Engineer: Our target is the Bacillaceae UPF0298 protein SAMN05192534_10195: MFQERAGMAVWLHSVKLARQLRKYGVVHYVSKRMKYAVVYCNKSDIEQTVQSLEALPFVKKVEPSMKPDISTEFSGPVHPREKQFDYNVGI

The starting binder is an antibody Fv: VH: QVQLVQSGAEVKKPGASVKVSCKASGYTSTKVIIHWVRQAPGQGLEWMGYIFLNGINLKYNEKFKGKATMTSDTSASTAYMELSSLRSDDTAVYYCARFDLEILALLYWGQGTTVTVSS VL: DIVMTQSPSTLSASVGDRVTITCKASQSILKLLAWYQQKPGKAPKLLISDRVPHLSGVPSRFSGSGSGTEFTLTISSLQPDDFATYFCQQSLDYPLTFGQGTKLEIK

Computed backbone of the complex, before any changes:
């Protein structure tokens, strides 16, 4: 059975916490400046993963991707220059 | 004001089970995470696990898997913890507490439920 | 599991003293630490967390410091009401773990 992956942006109080996110999925990208990580998990687990991540004291926000095929990358539309204009940074 | 009110003290024999309740009141939020913490006589605090009051997700400390079973009744705003196959070393005070995401700590604590297991 | 080690196990001091309790983590927990006060027969009470160093209803004489693996709780001028056992707790990873406790005895 193929497992579709779902991606999410996990916003952190410190980028040093990004390694802890590996318990919840594959960490493909960490932005030190914007303090978030892009995490992928099986789509079937997304609801539970979001609840677990949101319950972590150092996790500020979890934003699931709406387009799974672009969620395997640095959230597609988020480039280093575009990160300075990140629309959902919860700090 | 948020309050967590627990069921009363229990005295049990070895091999029995016990179910402790933790009623949350004063909440206007739908997302409440109840943690369970035990304290054996004269000992420190030991985290047992958590459950969302909506019952969807929970987590056990591996040490207590098979011993403790957490459930919830969302309509009653009540979390439960059942301890099975009780032994004398299960004698402790069992606390429920709400984890507060803004404080990043266990802010609201129930009064504790003393469970005594003796022959 | 992250082991939290408190020292001293028991501390005796007089009213008005400045006291310090130490908590050490077996690995860096960044600043994800909380302190609790517990009086005999009562539930623990949160004193300090990383996000809220000045919690409403907690006297200002309580302060916390540290990061990484070593943390301190300081009571700047000890009061009779401060007789209690104190616990630290890390929130970096599950299982959440507490220090063994420090019993503060007031002369």
């Amino acid at each position: 059975m193929f497992q579709e992956r779902a991606g999410m942006a996990v916003w952190l109080h410190s980028v040093k916490l990004a390694r802890q996110l590996r318990k919840y999925g594959v960490v493909h990208y960490v932005s030190k400046r914007m303090k978030y990580a892009v995490v992928y998990c099986n789509k079937s687990d997304i609801e539970q993963t979001v609840q677990s991540l949101e319950a972590l004291p150092f996790v500020k926000k979890v934003e699931p991707s709406m387009k799974p095929d672009i969620s395997t990358e640095f959230s597609g539309p988020v480039h280093p220059r575009e990160k300075q204009f990140d629309y959902n940074v919860g700090i | 004001q948020v309050q967590l009110v627990q069921s009363g003290a229990e005295v049990k024999k070895p091999g029995a089970s016990v179910k402790v309740s933790c009623k949350a009141s004063g909440y206007t939020s739908t997302k409440v995470i109840i943690h369970w913490v035990r304290q054996a006589p004269g000992q420190g605090l030991e985290w047992m696990g958590y459950i969302f009051l909506n019952g969807i997700n929970l987590k056990y400390n591996e040490k207590f898997k098979g011993k403790a079973t957490m459930t919830s009744d969302t309509s009653a705003s009540t979390a439960y913890m059942e301890l099975s196959s009780l032994r004398s070393d299960d004698t402790a005070v069992y606390y429920c507490a709400r984890f507060d995401l803004e404080i990043l700590a266990l802010l609201y604590w129930g009064q504790g439920t003393t469970v005594t297991v003796s022959s | 599991d992250i082991v939290m080690t408190q020292s001293p196990s028991t501390l005796s001091a007089s009213v008005g003293d400045r006291v310090t309790i130490t908590c050490k983590a077996s690995q860096s927990i960044l600043k994800l630490l909380a302190w609790y006060q517990q009086k005999p027969g009562k539930a623990p009470k949160l004193l300090i967390s990383d996000r809220v160093p000045h919690l409403s209803g907690v006297p200002s004489r309580f302060s916390g410091s540290g990061s990484g693996t070593e943390f301190t709780l300081t009571i700047s001028s000890l009061q009779p009401d401060d007789f209690a056992t104190y616990f630290c707790q890390q929130s970096l990873d599950y299982p959440l773990t507490f220090g063994q406790g420090t019993k503060l005895e007031i002369k």

How does it sit?

Analyst: It has no reliable placement on the target. Every structure and outcome here is computed, not measured. Binder residues are marked VH or VL and numbered sequentially along each chain.

Engineer: Suppose VL L30E goes into CDR-L1. What happens to binding?

Analyst: The leucine has no dependable contacts, and little change is predicted. The glutamate hydrogen-bonds to target S14, but the starting design remains the current lead.

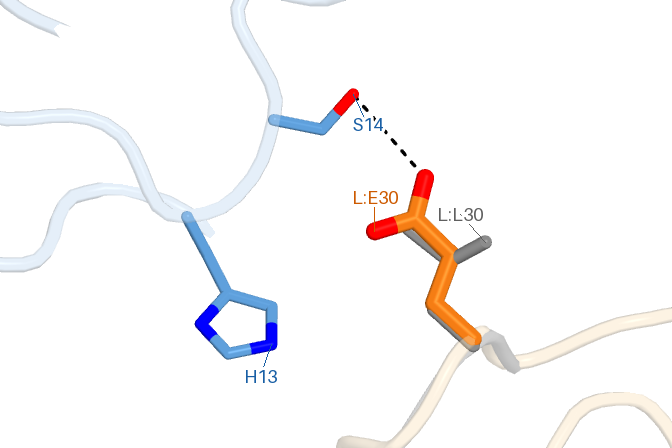
VL L30E near target H13 and S14, with the old side chain gray, the new one orange and target residues blue. Dashes in these pictures mark polar contacts in a single prediction; the discussion ignores those that don't recur across predictions.

Engineer: Tell me whether VH K31Y and L104I with VL L32D gain or lose affinity.

Analyst: The old residues have no settled partners, and the variant is predicted to lose affinity. Its placement is uncertain too, so contacts can't explain why.

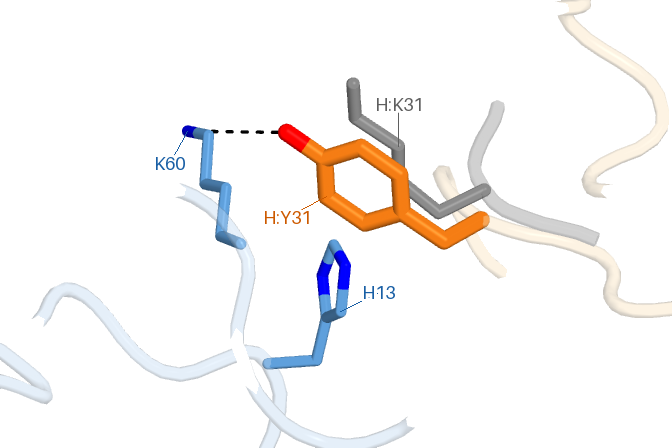
VH K31Y near target H13 and K60.

Engineer: What's the effect of VH F99W, at a CDR-H3 position with no established contact?

Analyst: Neutral, as modelled. The larger ring leaves the pose unresolved and isn't kept.

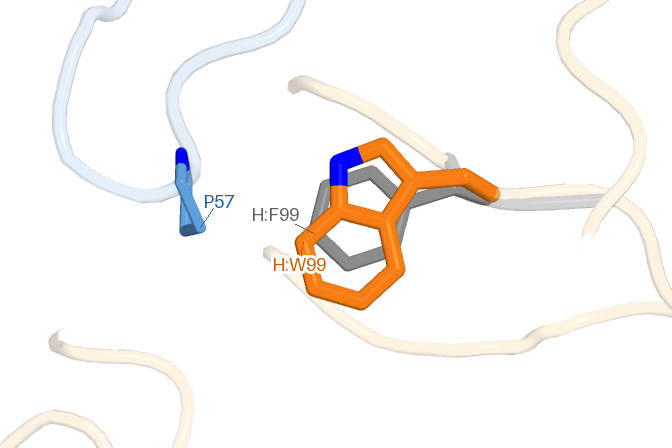
VH F99W beside target P57.

Engineer: Is VL L92T, in CDR-L3, going to bind worse?

Analyst: That leucine has no defined partner either. No, predicted binding is about equal. The pose stays uncertain, and the current lead stands.

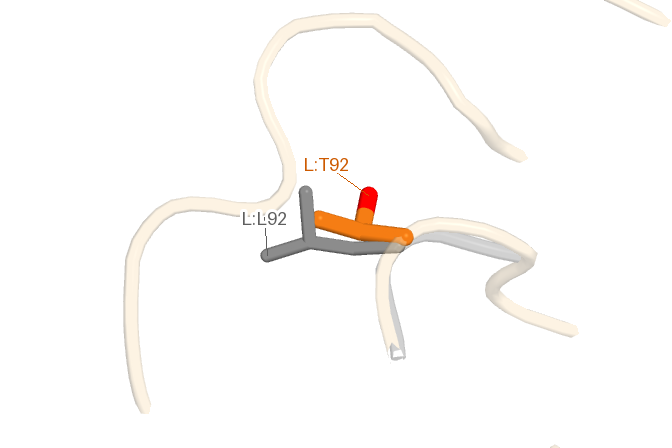
VL L92T, with no target residue close enough to draw.

Engineer: Suppose we combine VH N57L and L104Y with VL L32Y and D93E.

Analyst: None replaces a reliable contact, and binding is expected to weaken. No convincing pose emerges to suggest a cause.

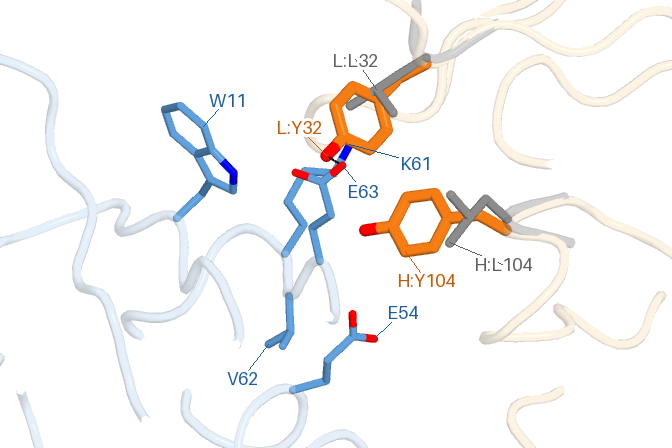
VH L104Y and VL L32Y near target W11, E54, K61, V62 and E63.

Engineer: Do VH K31R in CDR-H1, plus E102G and L104G in CDR-H3, gain or lose affinity?

Analyst: Again there are no trustworthy contacts beforehand. The variant gains predicted affinity and becomes the current lead, now with a defined pose. VH R31 lies against Q51 and E54 on a target helix, forming a salt bridge with E54. Neither glycine makes steady contact. Arginine may anchor the binder while the glycines remove obstructing bulk, but this round can't separate them.

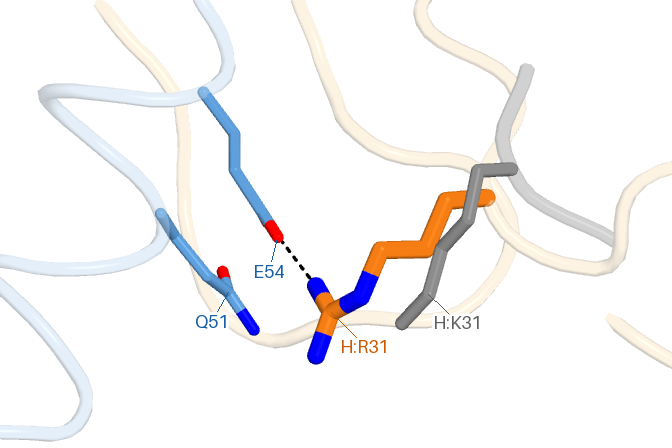
VH K31R beside target Q51 and E54.

Engineer: What's the effect of VH F52I, I56D and N57H in CDR-H2, with VL D93S?

Analyst: VH F52 rests on target Q51 and A55, and VH I56 on E47 and Q51. VH N57 touches Q51, with a backbone hydrogen bond there and another hydrogen bond to S52. VL D93 has no steady partner. The predicted effect is negative, and the pose becomes uncertain. Aspartate near target E47 may be repelled.

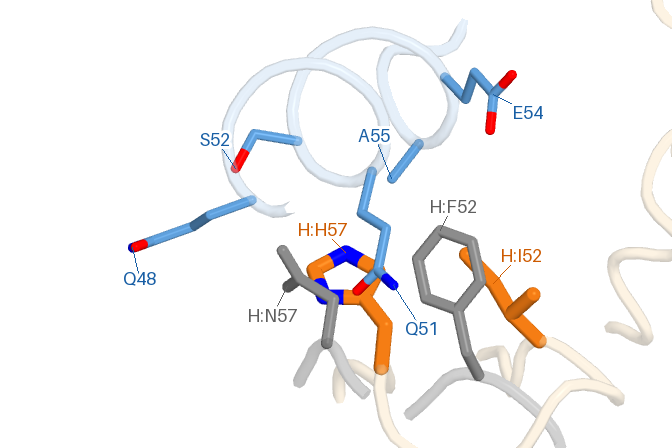
VH N57H and F52I near target Q48, Q51, S52, E54 and A55.

Engineer: VL L30 now touches target K16 and L17. Will VL L30E bind worse here?

Analyst: No, about equally by prediction, so it isn't kept. Glutamate retains only the L17 contact, and VH N57 loses its bond to target S52. No salt bridge to K16 appears, despite the opposite charges.

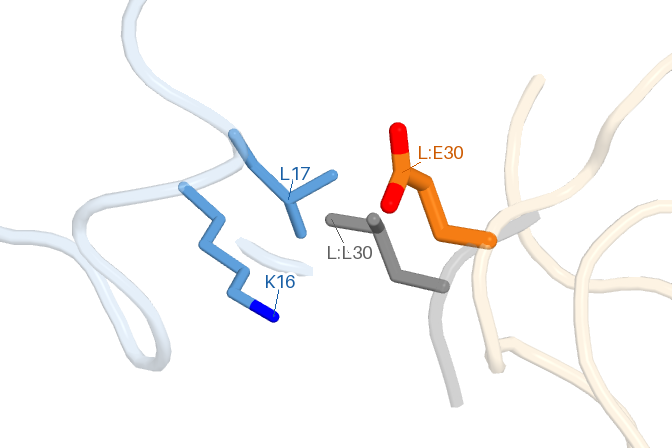
VL L30E beside target K16 and L17.

Engineer: Suppose VH F52I, I56D and N57H come with VL R51T instead.

Analyst: The VH trio holds the helix as before, while VL R51, in CDR-L2, lies against target H13 and hydrogen-bonds to it and the P57 backbone. Binding is expected to weaken. No clear pose survives, perhaps because two contact patches are disturbed together.

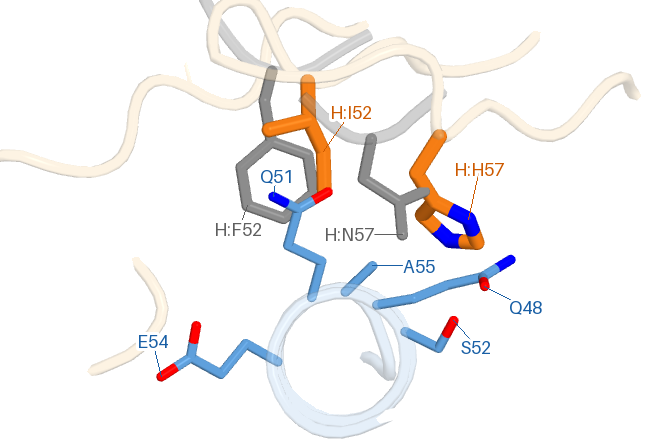
VH N57H and F52I near target Q48, Q51, S52, E54 and A55.

Engineer: Tell me whether VH G55S, I56G and N57H gain or lose affinity.

Analyst: VH G55 has no steady contact, while the other two cover target E47, Q51 and S52. The variant loses predicted affinity. Serine hydrogen-bonds to Q51, but the new glycine makes no lasting contact, and histidine touches Q51 without asparagine's bonds. VL contacts with target K16 and the P57 backbone also go. These losses plausibly outweigh the new bond.

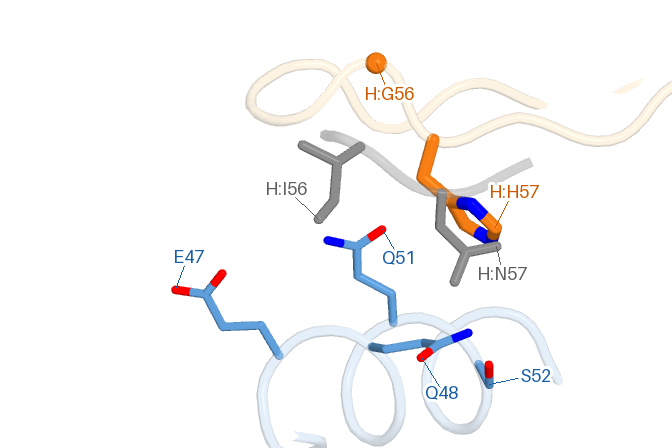
VH N57H and I56G near target E47, Q48, Q51 and S52.

Engineer: What about VH F52I, I56D and N57L along that helix, plus VL L92A, where leucine touches target L17?

Analyst: Negative, as predicted. The placement becomes unreliable. Aspartate near target E47 is again a suspect, as is trimming the hydrophobic contact with L17.

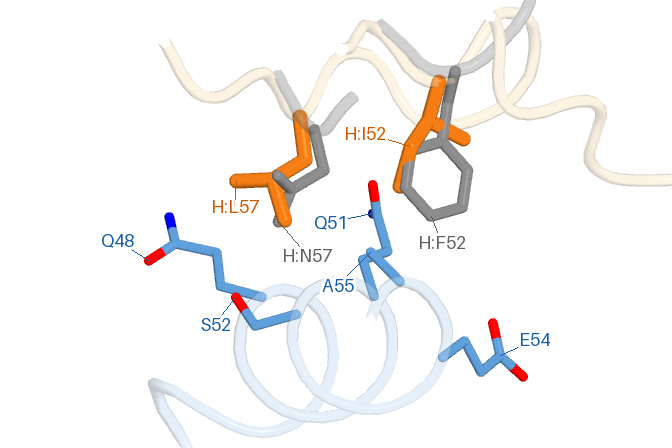
VH N57L and F52I near target Q48, Q51, S52, E54 and A55.

Engineer: Will VH G55V and N57D with VL L32Q and L96F bind worse?

Analyst: VH G55 is free, and VH N57 bonds to target Q51 and S52. VL L32 grazes target L17 and F58, and VL L96 grazes P57. Yes, predicted binding is far worse. With no dependable pose, the cause among the four substitutions is unclear.

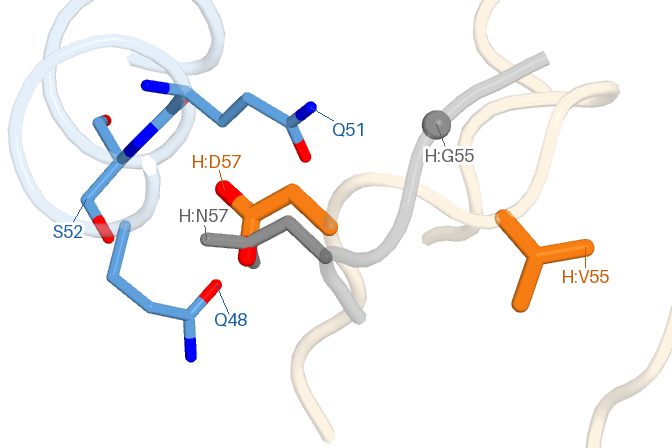
VH N57D and G55V near target Q48, Q51 and S52.

Engineer: Suppose we introduce VH G55S with VL L30E, L92Y and D93S.

Analyst: VH G55 and VL D93 lack steady partners, both leucines touch target L17, and VL L30 also meets K16. Binding is predicted to improve, making this the current lead. VH S55 hydrogen-bonds to target Q51. VL E30 bonds to S14 and touches K16, VL Y92 covers L17, and VL S93 brushes P57.

The new contacts may offset two lost hydrogen bonds, from VH N57 to S52 and VL R51 to the P57 backbone. VL L30E alone is neutral, so the gain seems to need its companions.

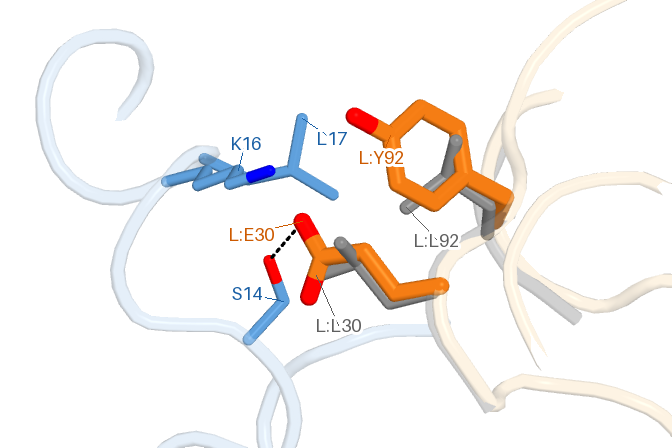
VL L30E and L92Y beside target S14, K16 and L17.

Engineer: Do VH I33H, F52I, N57I and G104A gain or lose affinity?

Analyst: VH F52 rests on target Q51 and A55. The others only skim the target: VH I33 at E54 and A55, VH N57 at Q51 and S52, and VH G104 at H13. The variant gains predicted affinity and becomes the current lead. VH H33 now sits against E54, I52 against A55, I57 against Q51 and A104 against H13, although packing of VH R31 on E54 and VL L96 on P57 is lost.

Firming up marginal contacts may explain the gain. VH F52I is evidently tolerated here, and its earlier losing combinations all include VH I56D.

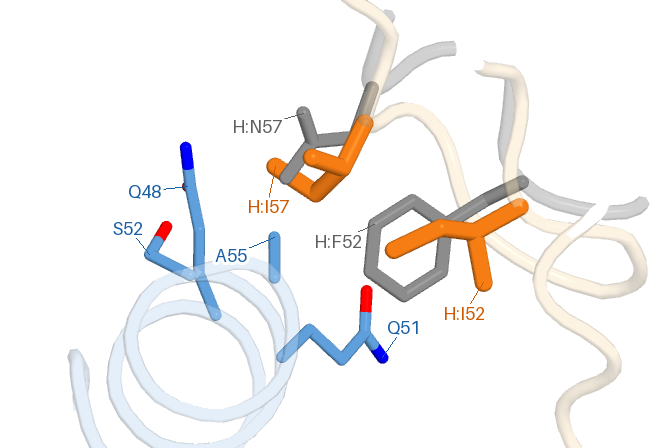
VH N57I and F52I near target Q48, Q51, S52 and A55.

Engineer: What's the effect of VH Y50W, F99Y and I103L with VL S91K?

Analyst: VH Y50 contacts target A55, and VH F99 contacts P57. VH I103 brushes H13, and VL S91 brushes P57 and F58. The predicted effect is strongly negative. Tryptophan keeps A55, tyrosine only grazes E54 through P57, leucine loses H13, and lysine stays marginal.

VH H33, I52 and I57 pick up helix contacts, but VH I52 leaves A55, and target H13 loses both VH A104 and its backbone hydrogen bond with VH L101. Added bulk may shift the binder and loosen CDR-H3.

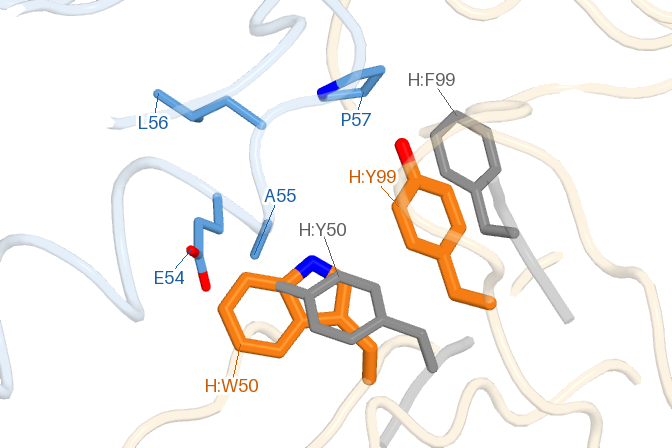
VH F99Y and Y50W near target E54, A55, L56 and P57.

Engineer: With VH F99 resting on target P57, is VH F99W alone going to bind worse?

Analyst: No, it is predicted to bind better, and it is kept. Tryptophan stays on P57, and VH L101 gains contact with target K60. The broader ring probably suits proline's nonpolar face. The same substitution is neutral in the starting design, suggesting that it needs an established pose.

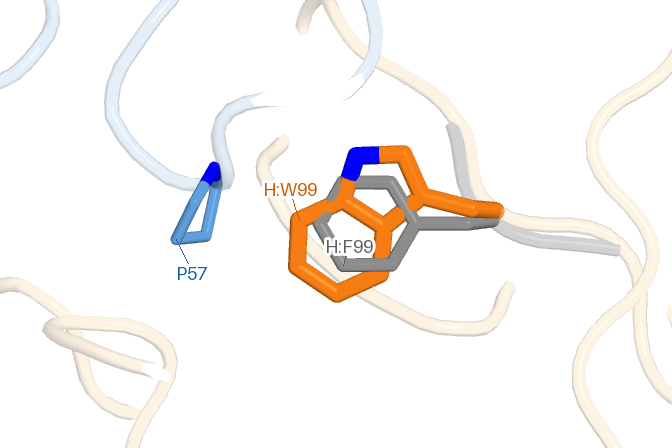
VH F99W beside target P57.

Engineer: Which design comes out best overall?

Analyst: That one, with a confident interface and far better predicted binding than the start. It carries VH K31R, I33H, F52I, G55S, N57I, F99W, E102G and L104A, plus VL L30E, L92Y and D93S: VH: QVQLVQSGAEVKKPGASVKVSCKASGYTSTRVHIHWVRQAPGQGLEWMGYIILNSIILKYNEKFKGKATMTSDTSASTAYMELSSLRSDDTAVYYCARWDLGIAALLYWGQGTTVTVSS VL: DIVMTQSPSTLSASVGDRVTITCKASQSIEKLLAWYQQKPGKAPKLLISDRVPHLSGVPSRFSGSGSGTEFTLTISSLQPDDFATYFCQQSYSYPLTFGQGTKLEIK

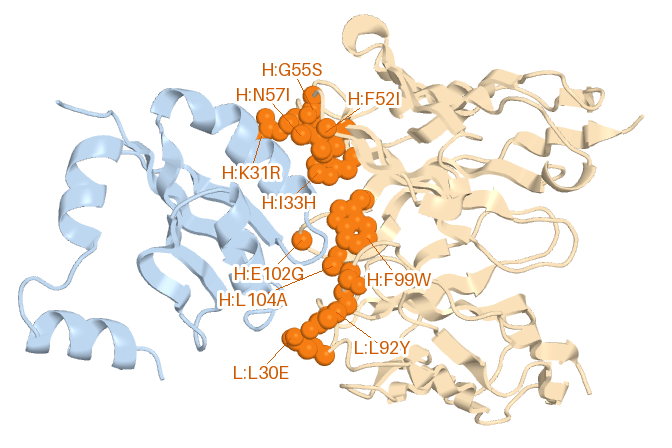
The final complex, with the target pale blue, the binder pale orange and side chains that differ from the start as orange spheres.

Engineer: What does this target want from a binder?

Analyst: Along its helix, the predictions favor arginine at VH 31 for salt bridges to E47 and E54, with VH H33 also against E54. Target Q51 takes a small hydrogen-bonding side chain at VH 55 and isoleucine at VH 57, while A55 takes packing from VH Y50 and I52.

At target P57 they favor aromatic rings, VH W99 and VL Y94, the latter also bonding to the A55 backbone. Target H13 takes a backbone hydrogen bond with VH L101 and packing from small VH A104, VL L32 and VL R51. Nearby, polar VL E30 meets S14 and aromatic VL Y92 covers L17.

They disfavor combinations that put aspartate at VH 56 or 57, strip CDR-H2 contacts, or pull CDR-H3 off target H13. Only VH F99W shows a predicted gain in isolation, so the other substitutions are supported as groups.